A glutamate juts from a helix of the haloacid dehalogenase-like hydrolase domain-containing protein Sgpp, from Pentapetalae, offering its carboxylate beside a patch of alanine, leucine and isoleucine. This surface is the target, and the binder is a nanobody of 119 residues.

Target sequence: MTVSSENGVSSGQSSLTGLAPLEAVLFDIDGTLCDSDPLHYYAFREMLLEIGFNGGVPISEEFFIDTVAGKHNDDIALVLFPGDLERGLKFVDDKEAMFRRLAAEQLKPLNGLDKVRKWIENHGLKRAAVTNAPRANAELMISILGLSDFFDAVIIGGECEHAKPHPDPYLKGLEALKASKDHTFVFEVCIFVMPS

Starting nanobody: QVQLAETGGGLVQPGGARTLSCAASESVSSFALSGWYRQAPGKPRELVAEIYQLGSTTYGDSLKGRFTISRDNAANTVNLQMNNLAPEDTALYYCNAFLVRGGEQYHYWGQGTQVTVSS

Structure prediction before any mutation:
């Protein structure tokens, strides 16, 4: 008798051991569910211009992408106002308030969001939002996108010990969903320069 | 069309308290954002407090701690508790609601209720 038990069983077993059925999804919001970066850029650009930042020259989209986009507000405050963190934190709070006003007028769901939502729900997938956005921004965007009853949890990076891209927010998302990373997909898109 | 009706205004003594209530013709839990603004004569309208659909709140500068916004789903109202009132708080207070329906964004305002703090 050959050790064909290795052949028949191990072959089928090997091809199945790397597969994990999808059970949960962690969603980013900005740039993933909505095209919010143009509004963030406009808010930063206009507010920095108003206070005379950069010698009164509006920041470029390249500067925004390199310095601001995707970063947590504490880090942004330190970069923009070194040596005056209190002023920097106030500025970024005011910028987020301006963003919320712009979003309430202009933010739209991406095409196909309703289909993605339906697909997630029909497959019984657990889902959480995992975002560096402040909680007020996240809640407003979720409501505008028609997702107020969709997420099982909303994880705010600034409420974690470390914000994205540190694993803390993602790990909190997994914990909140009671899901393993082997059965979880992270749905987020790289940030791009908006006019291009 | 959403209708908003404010109640609870009136004359109050300095240091006093007052609760404003905003009754809505649609469920207050369906508003993406709702809240209170105020306008004193000759001044721009300013944010007092707002509450998000999922429960977060934000306040105008220097008002947190004295003023508290809440939602009462059973009464279907958005409420503003105002404590330690001063003459500077004298204003017309407006309820506001932001509704997203069918992918469209709608903003509604009440007629306002006057709060007057005697000097």
């Amino acid at each position: 008798m050959t050790v064909s038990s290795e052949n028949g069983v191990s072959s089928g077993q090997s091809s199945l051991t790397g597969l994990a059925p999808l059970e949960a999804v962690l969603f980013d919001i900005d740039g993933t569910l909505c095209d919010s970066d143009p509004l963030h850029y406009y808010a930063f650009r206009e507010m920095l211009l108003e206070i005379g930042f950069n010698g009164g020259v509006p920041i470029s989209e390249e500067f925004f992408i390199d310095t601001v986009a995707g970063k947590h507000n504490d880090d942004i405050a330190l970069v923009l106002f070194p040596g005056d963190l209190e002023r920097g934190l106030k500025f970024v709070d005011d910028k987020e308030a301006m963003f919320r006003r712009l979003a309430a007028e202009q933010l739209k769901p991406l095409n196909g969001l309703d289909k993605v939502r339906k697909w997630i729900e029909n497959h019984g997938l657990k889902r959480a939002a995992v975002t560096n956005a402040p909680r007020a921004n996240a809640e407003l965007m979720i409501s505008i996108l028609g997702l107020s009853d969709f997420f099982d949890a909303v994880i705010i990076g600034g409420e974690c010990e470390h914000a994205k891209p540190h694993p803390d927010p993602y790990l909190k998302g997994l914990e909140a969903l009671k899901a393993s990373k082997d059965h979880t997909f992270v749905f987020e898109v790289c940030i791009f320069v908006m006019p291009s | 069309q959403v209708q908003l009706a404010e109640t609870g205004g009136g004359l109050v003594q300095p240091g006093g308290a007052r609760t404003l209530s905003c009754a809505a013709s649609e469920s207050v839990s369906s508003f993406a954002l709702s809240g209170w603004y105020r306008q004193a004569p000759g001044k721009p309208r300013e944010l007092v407090a707002e509450i998000y659909q999922l429960g977060s709140t934000t306040y105008g500068d220097s008002l947190k701690g004295r003023f508290t916004i809440s939602r009462d789903n059973a009464a279907n109202t958005v409420n503003l508790q105002m404590n330690n009132l001063a003459p500077e708080d004298t204003a017309l207070y407006y309820c506001n609601a932001f509704l997203v329906r069918g992918g469209e964004q709608y903003h509604y305002w009440g007629q306002g209720t006057q709060v007057t703090v005697s000097s």

Every structure and binding outcome here is computed, and none comes from an experiment. Residues are numbered sequentially along each chain, without an antibody scheme.

At the start, the nanobody's CDR2 loop lies against that glutamate, E139, while CDR3 reaches the target's A104, L140 and I144. Each design makes one or more replacements in the running best, initially the starting nanobody, and is compared with it.

## Design 1: position 107

The binder's H107, in CDR3, rests against the target's A104. What does H to F at position 107 do?

The design is predicted to bind much more weakly, and no reliable placement on the target emerges. Phenylalanine is somewhat larger than histidine and lacks its polar nitrogens, so it may fit poorly among the present neighbours.

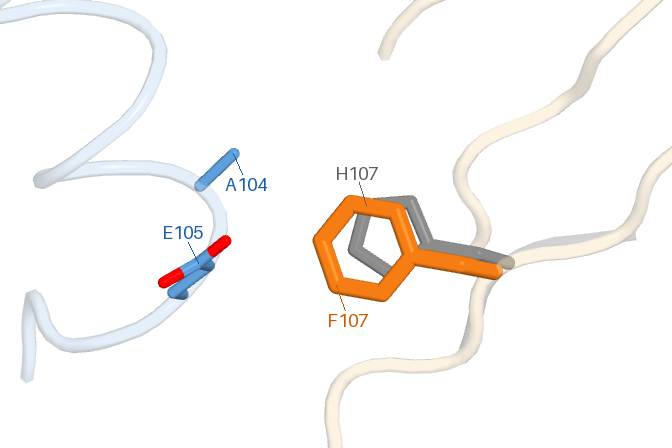
H to F at position 107, with the old side chain in gray, the new one in orange and the target's A104 and E105 in blue. Each close-up shows one of several predicted models, with close polar atoms joined by dashes; the text goes by what most predictions agree on, which may be fewer bonds.

## Design 2: position 100

V100, also in CDR3, makes a nonpolar contact with the target's I144. How does V to L at position 100 fare?

It is expected to hurt binding badly, and the model cannot settle on a complex. Leucine keeps the greasy character but reaches farther, which suggests that shape matters here.

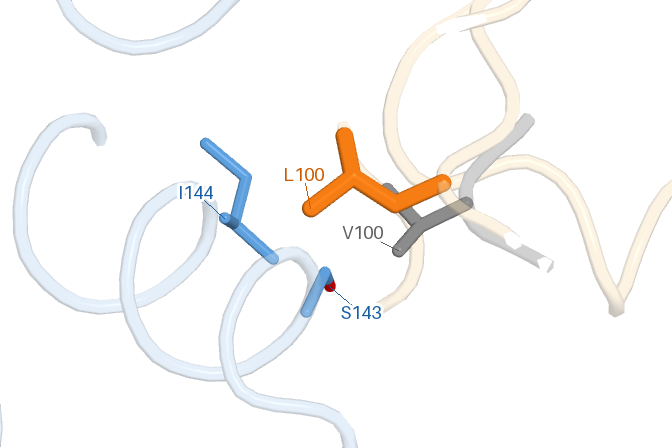
V to L at position 100, overlaid on the earlier pose beside the target's S143 and I144.

## Design 3: positions 33 and 107

L33 in CDR1 has no steady contact with the target, while H107 meets the target's A104. What follows from L to A at position 33 together with H to F at position 107?

The pair is predicted to impair binding severely, leaving no trustworthy contacts to inspect. The phenylalanine alone fares similarly, so this says little about the alanine except that it brings no rescue.

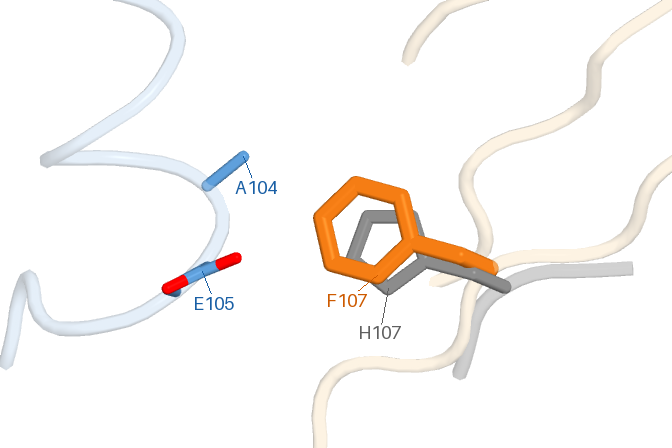
H to F at position 107, shown with the target's A104 and E105.

## Design 4: position 55

The backbone of G55, in CDR2, hydrogen bonds to the target's E139. What is the effect of G to L at position 55?

Much weaker binding is predicted, with the nanobody's position uncertain. Glycine allows backbone angles that other residues resist, and the loop may need them to face the carboxylate.

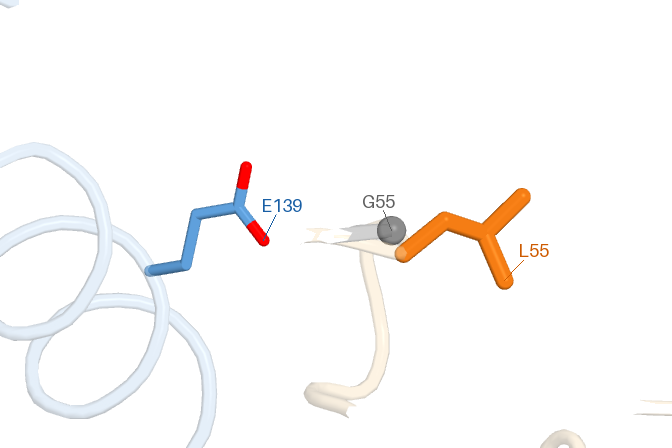
G to L at position 55, next to the target's E139.

## Design 5: position 100

The binder's V100 leans on the target's I144. What happens with V to P at position 100?

This design is predicted to bind more weakly, though the loss is smaller than with leucine. Proline still lies against I144, so the contacts do not explain the decline. Its ring may constrain CDR3 unfavorably.

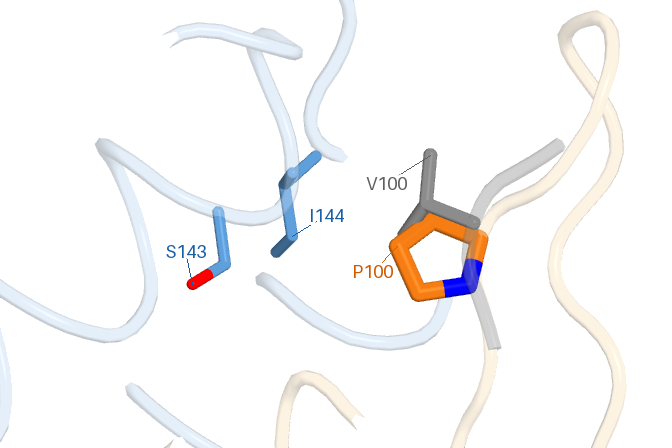
V to P at position 100, near the target's S143 and I144.

## Design 6: position 107

The ring of the binder's H107 covers the target's A104. How does H to D at position 107 change things?

The replacement is expected to hurt greatly, and it yields no dependable complex. A short, charged aspartate is probably a poor partner for an alanine methyl group.

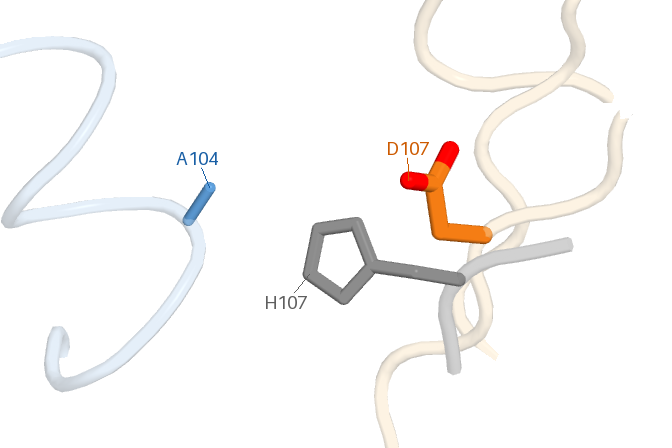
H to D at position 107, beside the target's A104.

## Design 7: position 55

The binder's G55 reaches the target's E139 through its backbone. What comes of G to S at position 55?

Predicted binding is far weaker. Serine only grazes E139, and the backbone hydrogen bond is gone. Since a small polar side chain and a large nonpolar one both do badly, the loop likely depends on glycine's conformation or compactness.

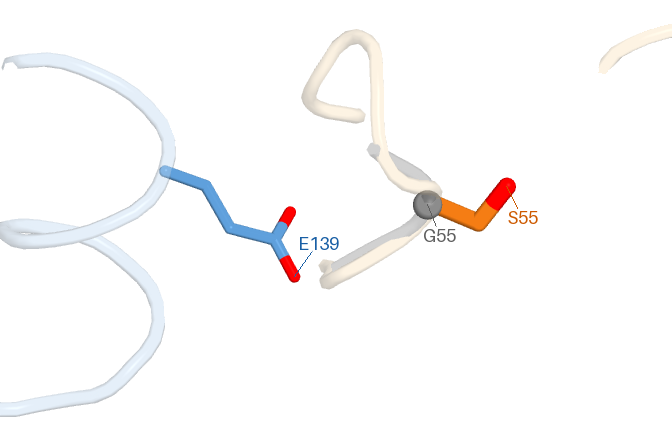
G to S at position 55, with the target's E139.

## Design 8: position 54

L54 in CDR2 lies along the target's E139. What does L to G at position 54 bring?

It is predicted to impair binding. G54 forms a backbone hydrogen bond to E139, and the binder's S56 gains contact with the target's A136. These gains apparently fail to repay the lost leucine surface or the added flexibility.

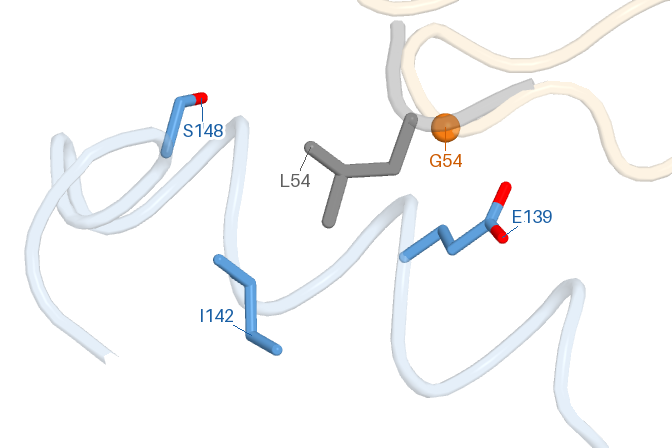
L to G at position 54, among the target's E139, I142 and S148.

## Design 9: position 33

The binder's L33 makes no lasting contact across the interface. How does L to A at position 33 perform on its own?

The design is predicted to bind more tightly and becomes the running best, so A33 is carried forward. Alanine merely brushes the target's L140, too little to explain the gain. Removing bulk may let nearby loops settle against the target.

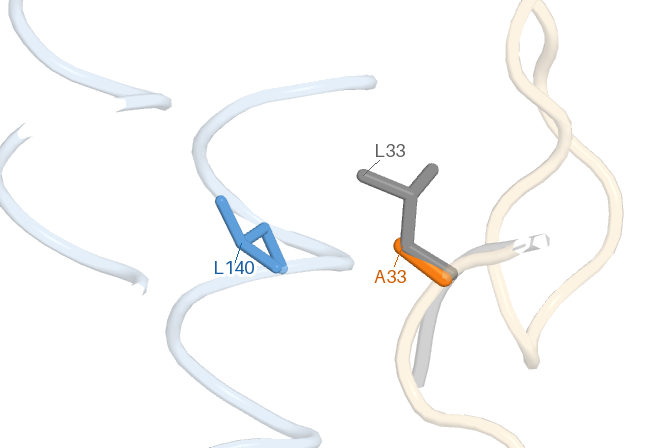
L to A at position 33, near the target's L140.

## Design 10: position 52

Y52 in CDR2 hydrogen bonds to the target's R100 and nestles against R100, A136 and L140. What is the result of Y to F at position 52?

A large loss of binding is predicted, and no convincing arrangement is found. Only the hydroxyl is removed, which points to its bond with R100 as an important anchor.

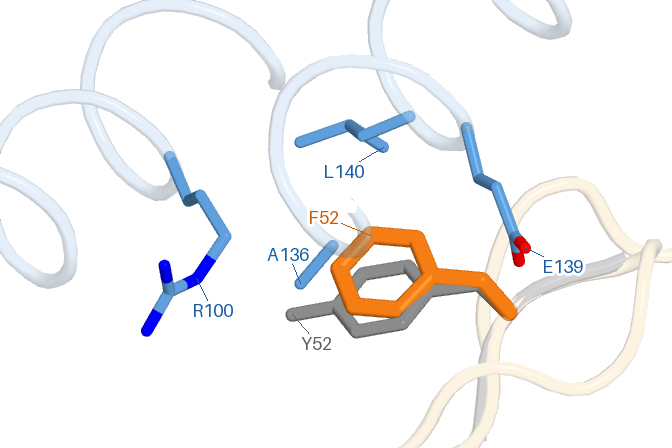
Y to F at position 52, superimposed on the earlier pose with the target's R100, A136, E139 and L140.

## Design 11: positions 54 and 103

In the running best, L54 contacts the target's E139 and S148, and G103 in CDR3 skims the target's K108. What about L to P at position 54 with G to N at position 103?

Together they are expected to hurt severely, and the interface cannot be modelled with confidence. Both restrict the backbone and could distort a loop, but their effects cannot be separated.

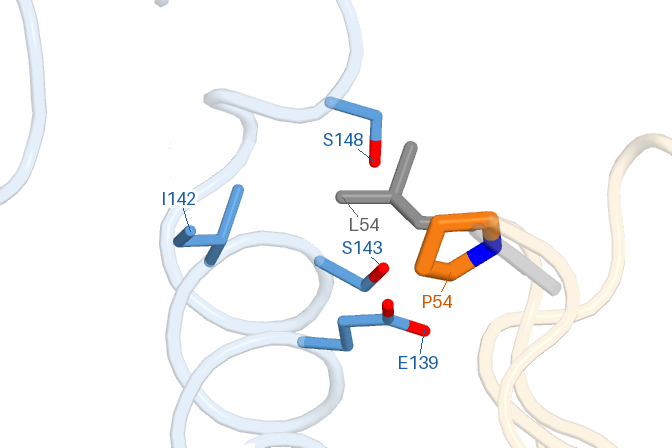
L to P at position 54, overlaid on the earlier pose with the target's E139, I142, S143 and S148.

## Design 12: positions 54 and 56

The binder's L54 sits against the target's E139 and S148, while its S56 touches R135 and hydrogen bonds to E139 through backbone and side chain. How do L to A at position 54 and S to A at position 56 fare together?

The nanobody is predicted to bind much more weakly and has no well-defined position. Losing the leucine's surface, the serine's hydroxyl or both may loosen the hold on E139.

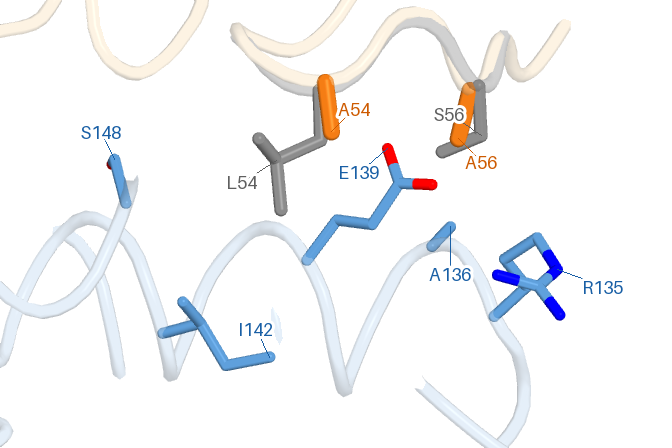
L to A at position 54 and S to A at position 56, placed on the earlier pose with the target's R135, A136, E139, I142 and S148.

## Design 13: position 54

The binder's L54 adjoins the target's E139 and S148. What does L to R at position 54 do?

It is predicted to impair binding sharply, with no credible complex to examine. Arginine could in principle pair with E139, but that carboxylate already has partners in CDR2. The results at this position suggest a need for leucine's nonpolar bulk.

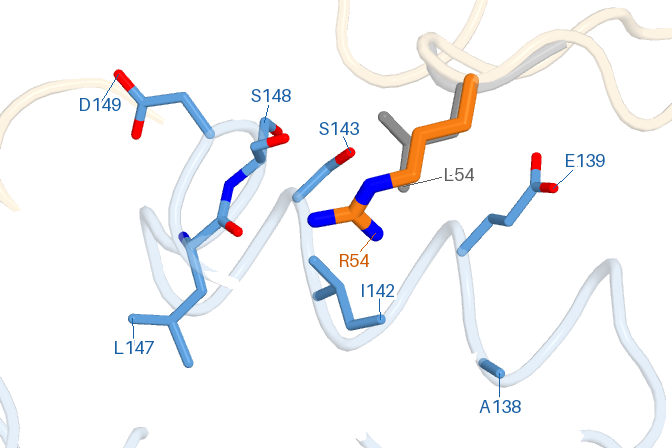
L to R at position 54, overlaid on the earlier pose among target residues including E139, I142, S148 and D149.

## Design 14: positions 98 and 107

F98 in CDR3 contacts the target's A104, L140 and I144, while the binder's H107 rests on A104 and now hydrogen bonds to its backbone. What follows from F to L at position 98 with H to F at position 107?

The combination is predicted to improve binding, and both replacements join the running best. L98 keeps only the A104 contact, while F107 lies across the target's A104 and E105. Elsewhere, the binder's A32 meets the target's S143, its L54 reaches I142, and its E104 forms a salt bridge with K108. The binder's Q105 loses a hydrogen bond to the backbone of the target's E105.

This sequence differs from design 3 only at position 98, so leucine makes the difference when A33 and F107 are present. It may free room for the new ring. Whether it would help alongside histidine is untested.

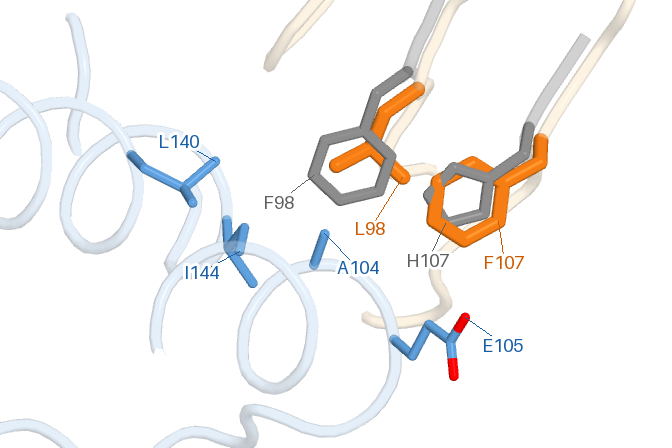
F to L at position 98 and H to F at position 107, with the target's A104, E105, L140 and I144.

## Design 15: position 56

The binder's S56 hydrogen bonds to the target's E139 with its backbone and hydroxyl. How does S to W at position 56 turn out?

Weaker binding is predicted. Tryptophan spreads over the target's R135, A136 and E139 and keeps the backbone bond, but the hydroxyl bond disappears and the binder's L54 parts from I142. The extra surface seems to be worth less than the fit it disrupts.

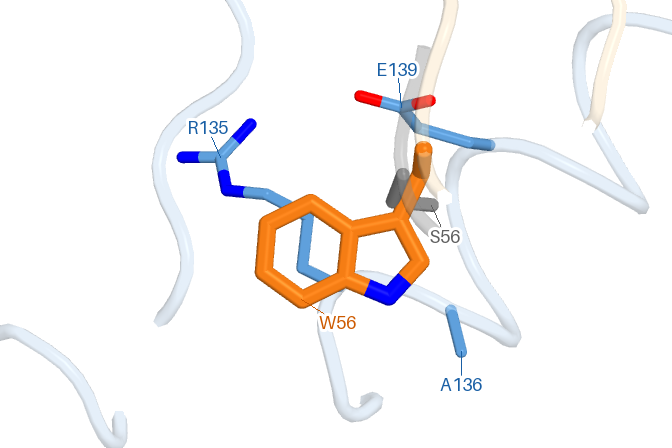
S to W at position 56, beside the target's R135, A136 and E139.

## Design 16: position 53

Q53 in CDR2 touches the target's S148 and hydrogen bonds to it. What is the effect of Q to E at position 53?

The replacement is expected to help, and it enters the running best. E53 hydrogen bonds to the target's S143 as well as S148, although the binder's A32 loses contact with S143. Glutamate keeps roughly the shape of glutamine, and its charged oxygens are probably better acceptors for serine hydroxyls.

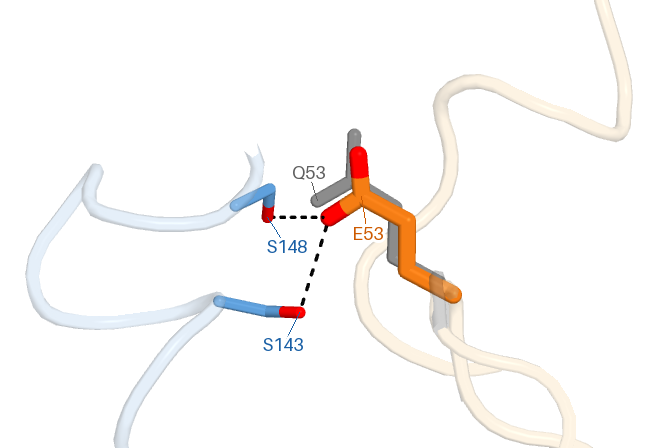
Q to E at position 53, with the target's S143 and S148.

## Design 17: position 105

Q105 in CDR3 hydrogen bonds to the target's K108 and to the backbone of its A104 and L107. What happens with Q to D at position 105?

The design is predicted to bind far more weakly, and its placement is unresolved. Although its charge complements K108, aspartate is shorter and has no amide to donate hydrogen bonds, so it probably cannot maintain the links to the target's backbone.

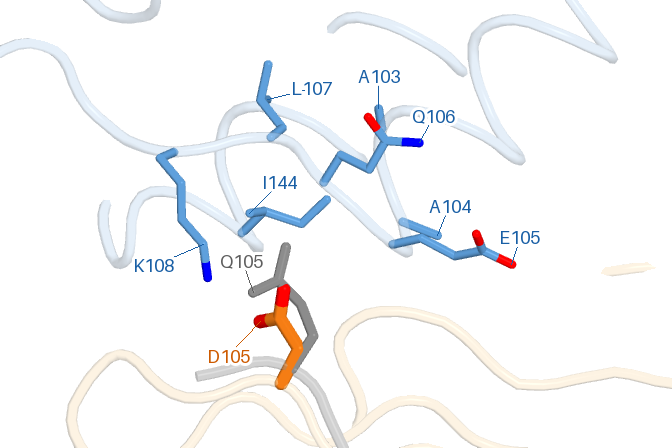
Q to D at position 105, superimposed on the earlier pose near target residues including A104, L107 and K108.

## What the target favors

The overall best is design 16, which is predicted to bind much more tightly than the start and has a confidently modelled interface. It carries L to A at position 33, Q to E at position 53, F to L at position 98 and H to F at position 107.

Final nanobody: QVQLAETGGGLVQPGGARTLSCAASESVSSFAASGWYRQAPGKPRELVAEIYELGSTTYGDSLKGRFTISRDNAANTVNLQMNNLAPEDTALYYCNALLVRGGEQYFYWGQGTQVTVSS

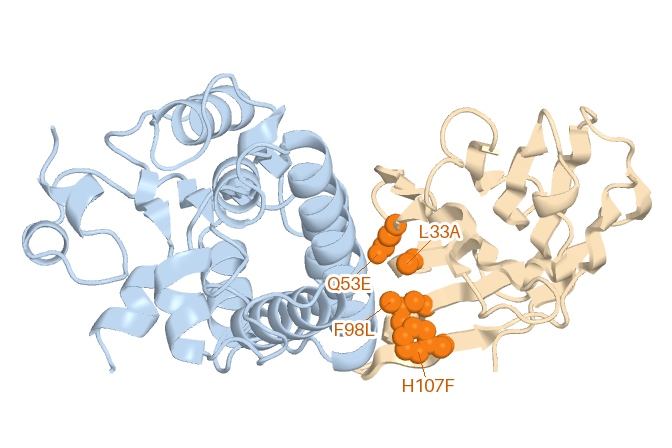
The whole final complex, with the target in pale blue, the binder in pale orange and side chains that differ from the start as orange spheres.

In CDR2, the predictions favor a precise fit around the target's E139: leucine at 54 for nonpolar contact, glycine at 55 for a backbone bond and serine at 56 for a small hydroxyl donor. Beside them, they favor tyrosine at 52 to reach R100 and a carboxylate at 53 for S143 and S148. In CDR1, a small alanine at 33 is preferred to leucine.

In CDR3, they favor valine at 100 against the target's I144, glutamine at 105 for the target's backbone, and leucine at 98 paired with phenylalanine at 107 over A104. Modelled salt bridges also join the binder's E50, D61 and E104 to the target's R101, K90 and K108 respectively, though no replacement tests them.

The predictions argue against adding a side chain at 55, removing the hydroxyl at 52, crowding 56, lengthening or stiffening 100, and keeping phenylalanine at both 98 and 107. They also disfavor aspartate at 107, and giving up a well-fitted neutral residue at 54 or 105 merely because an opposite charge lies nearby.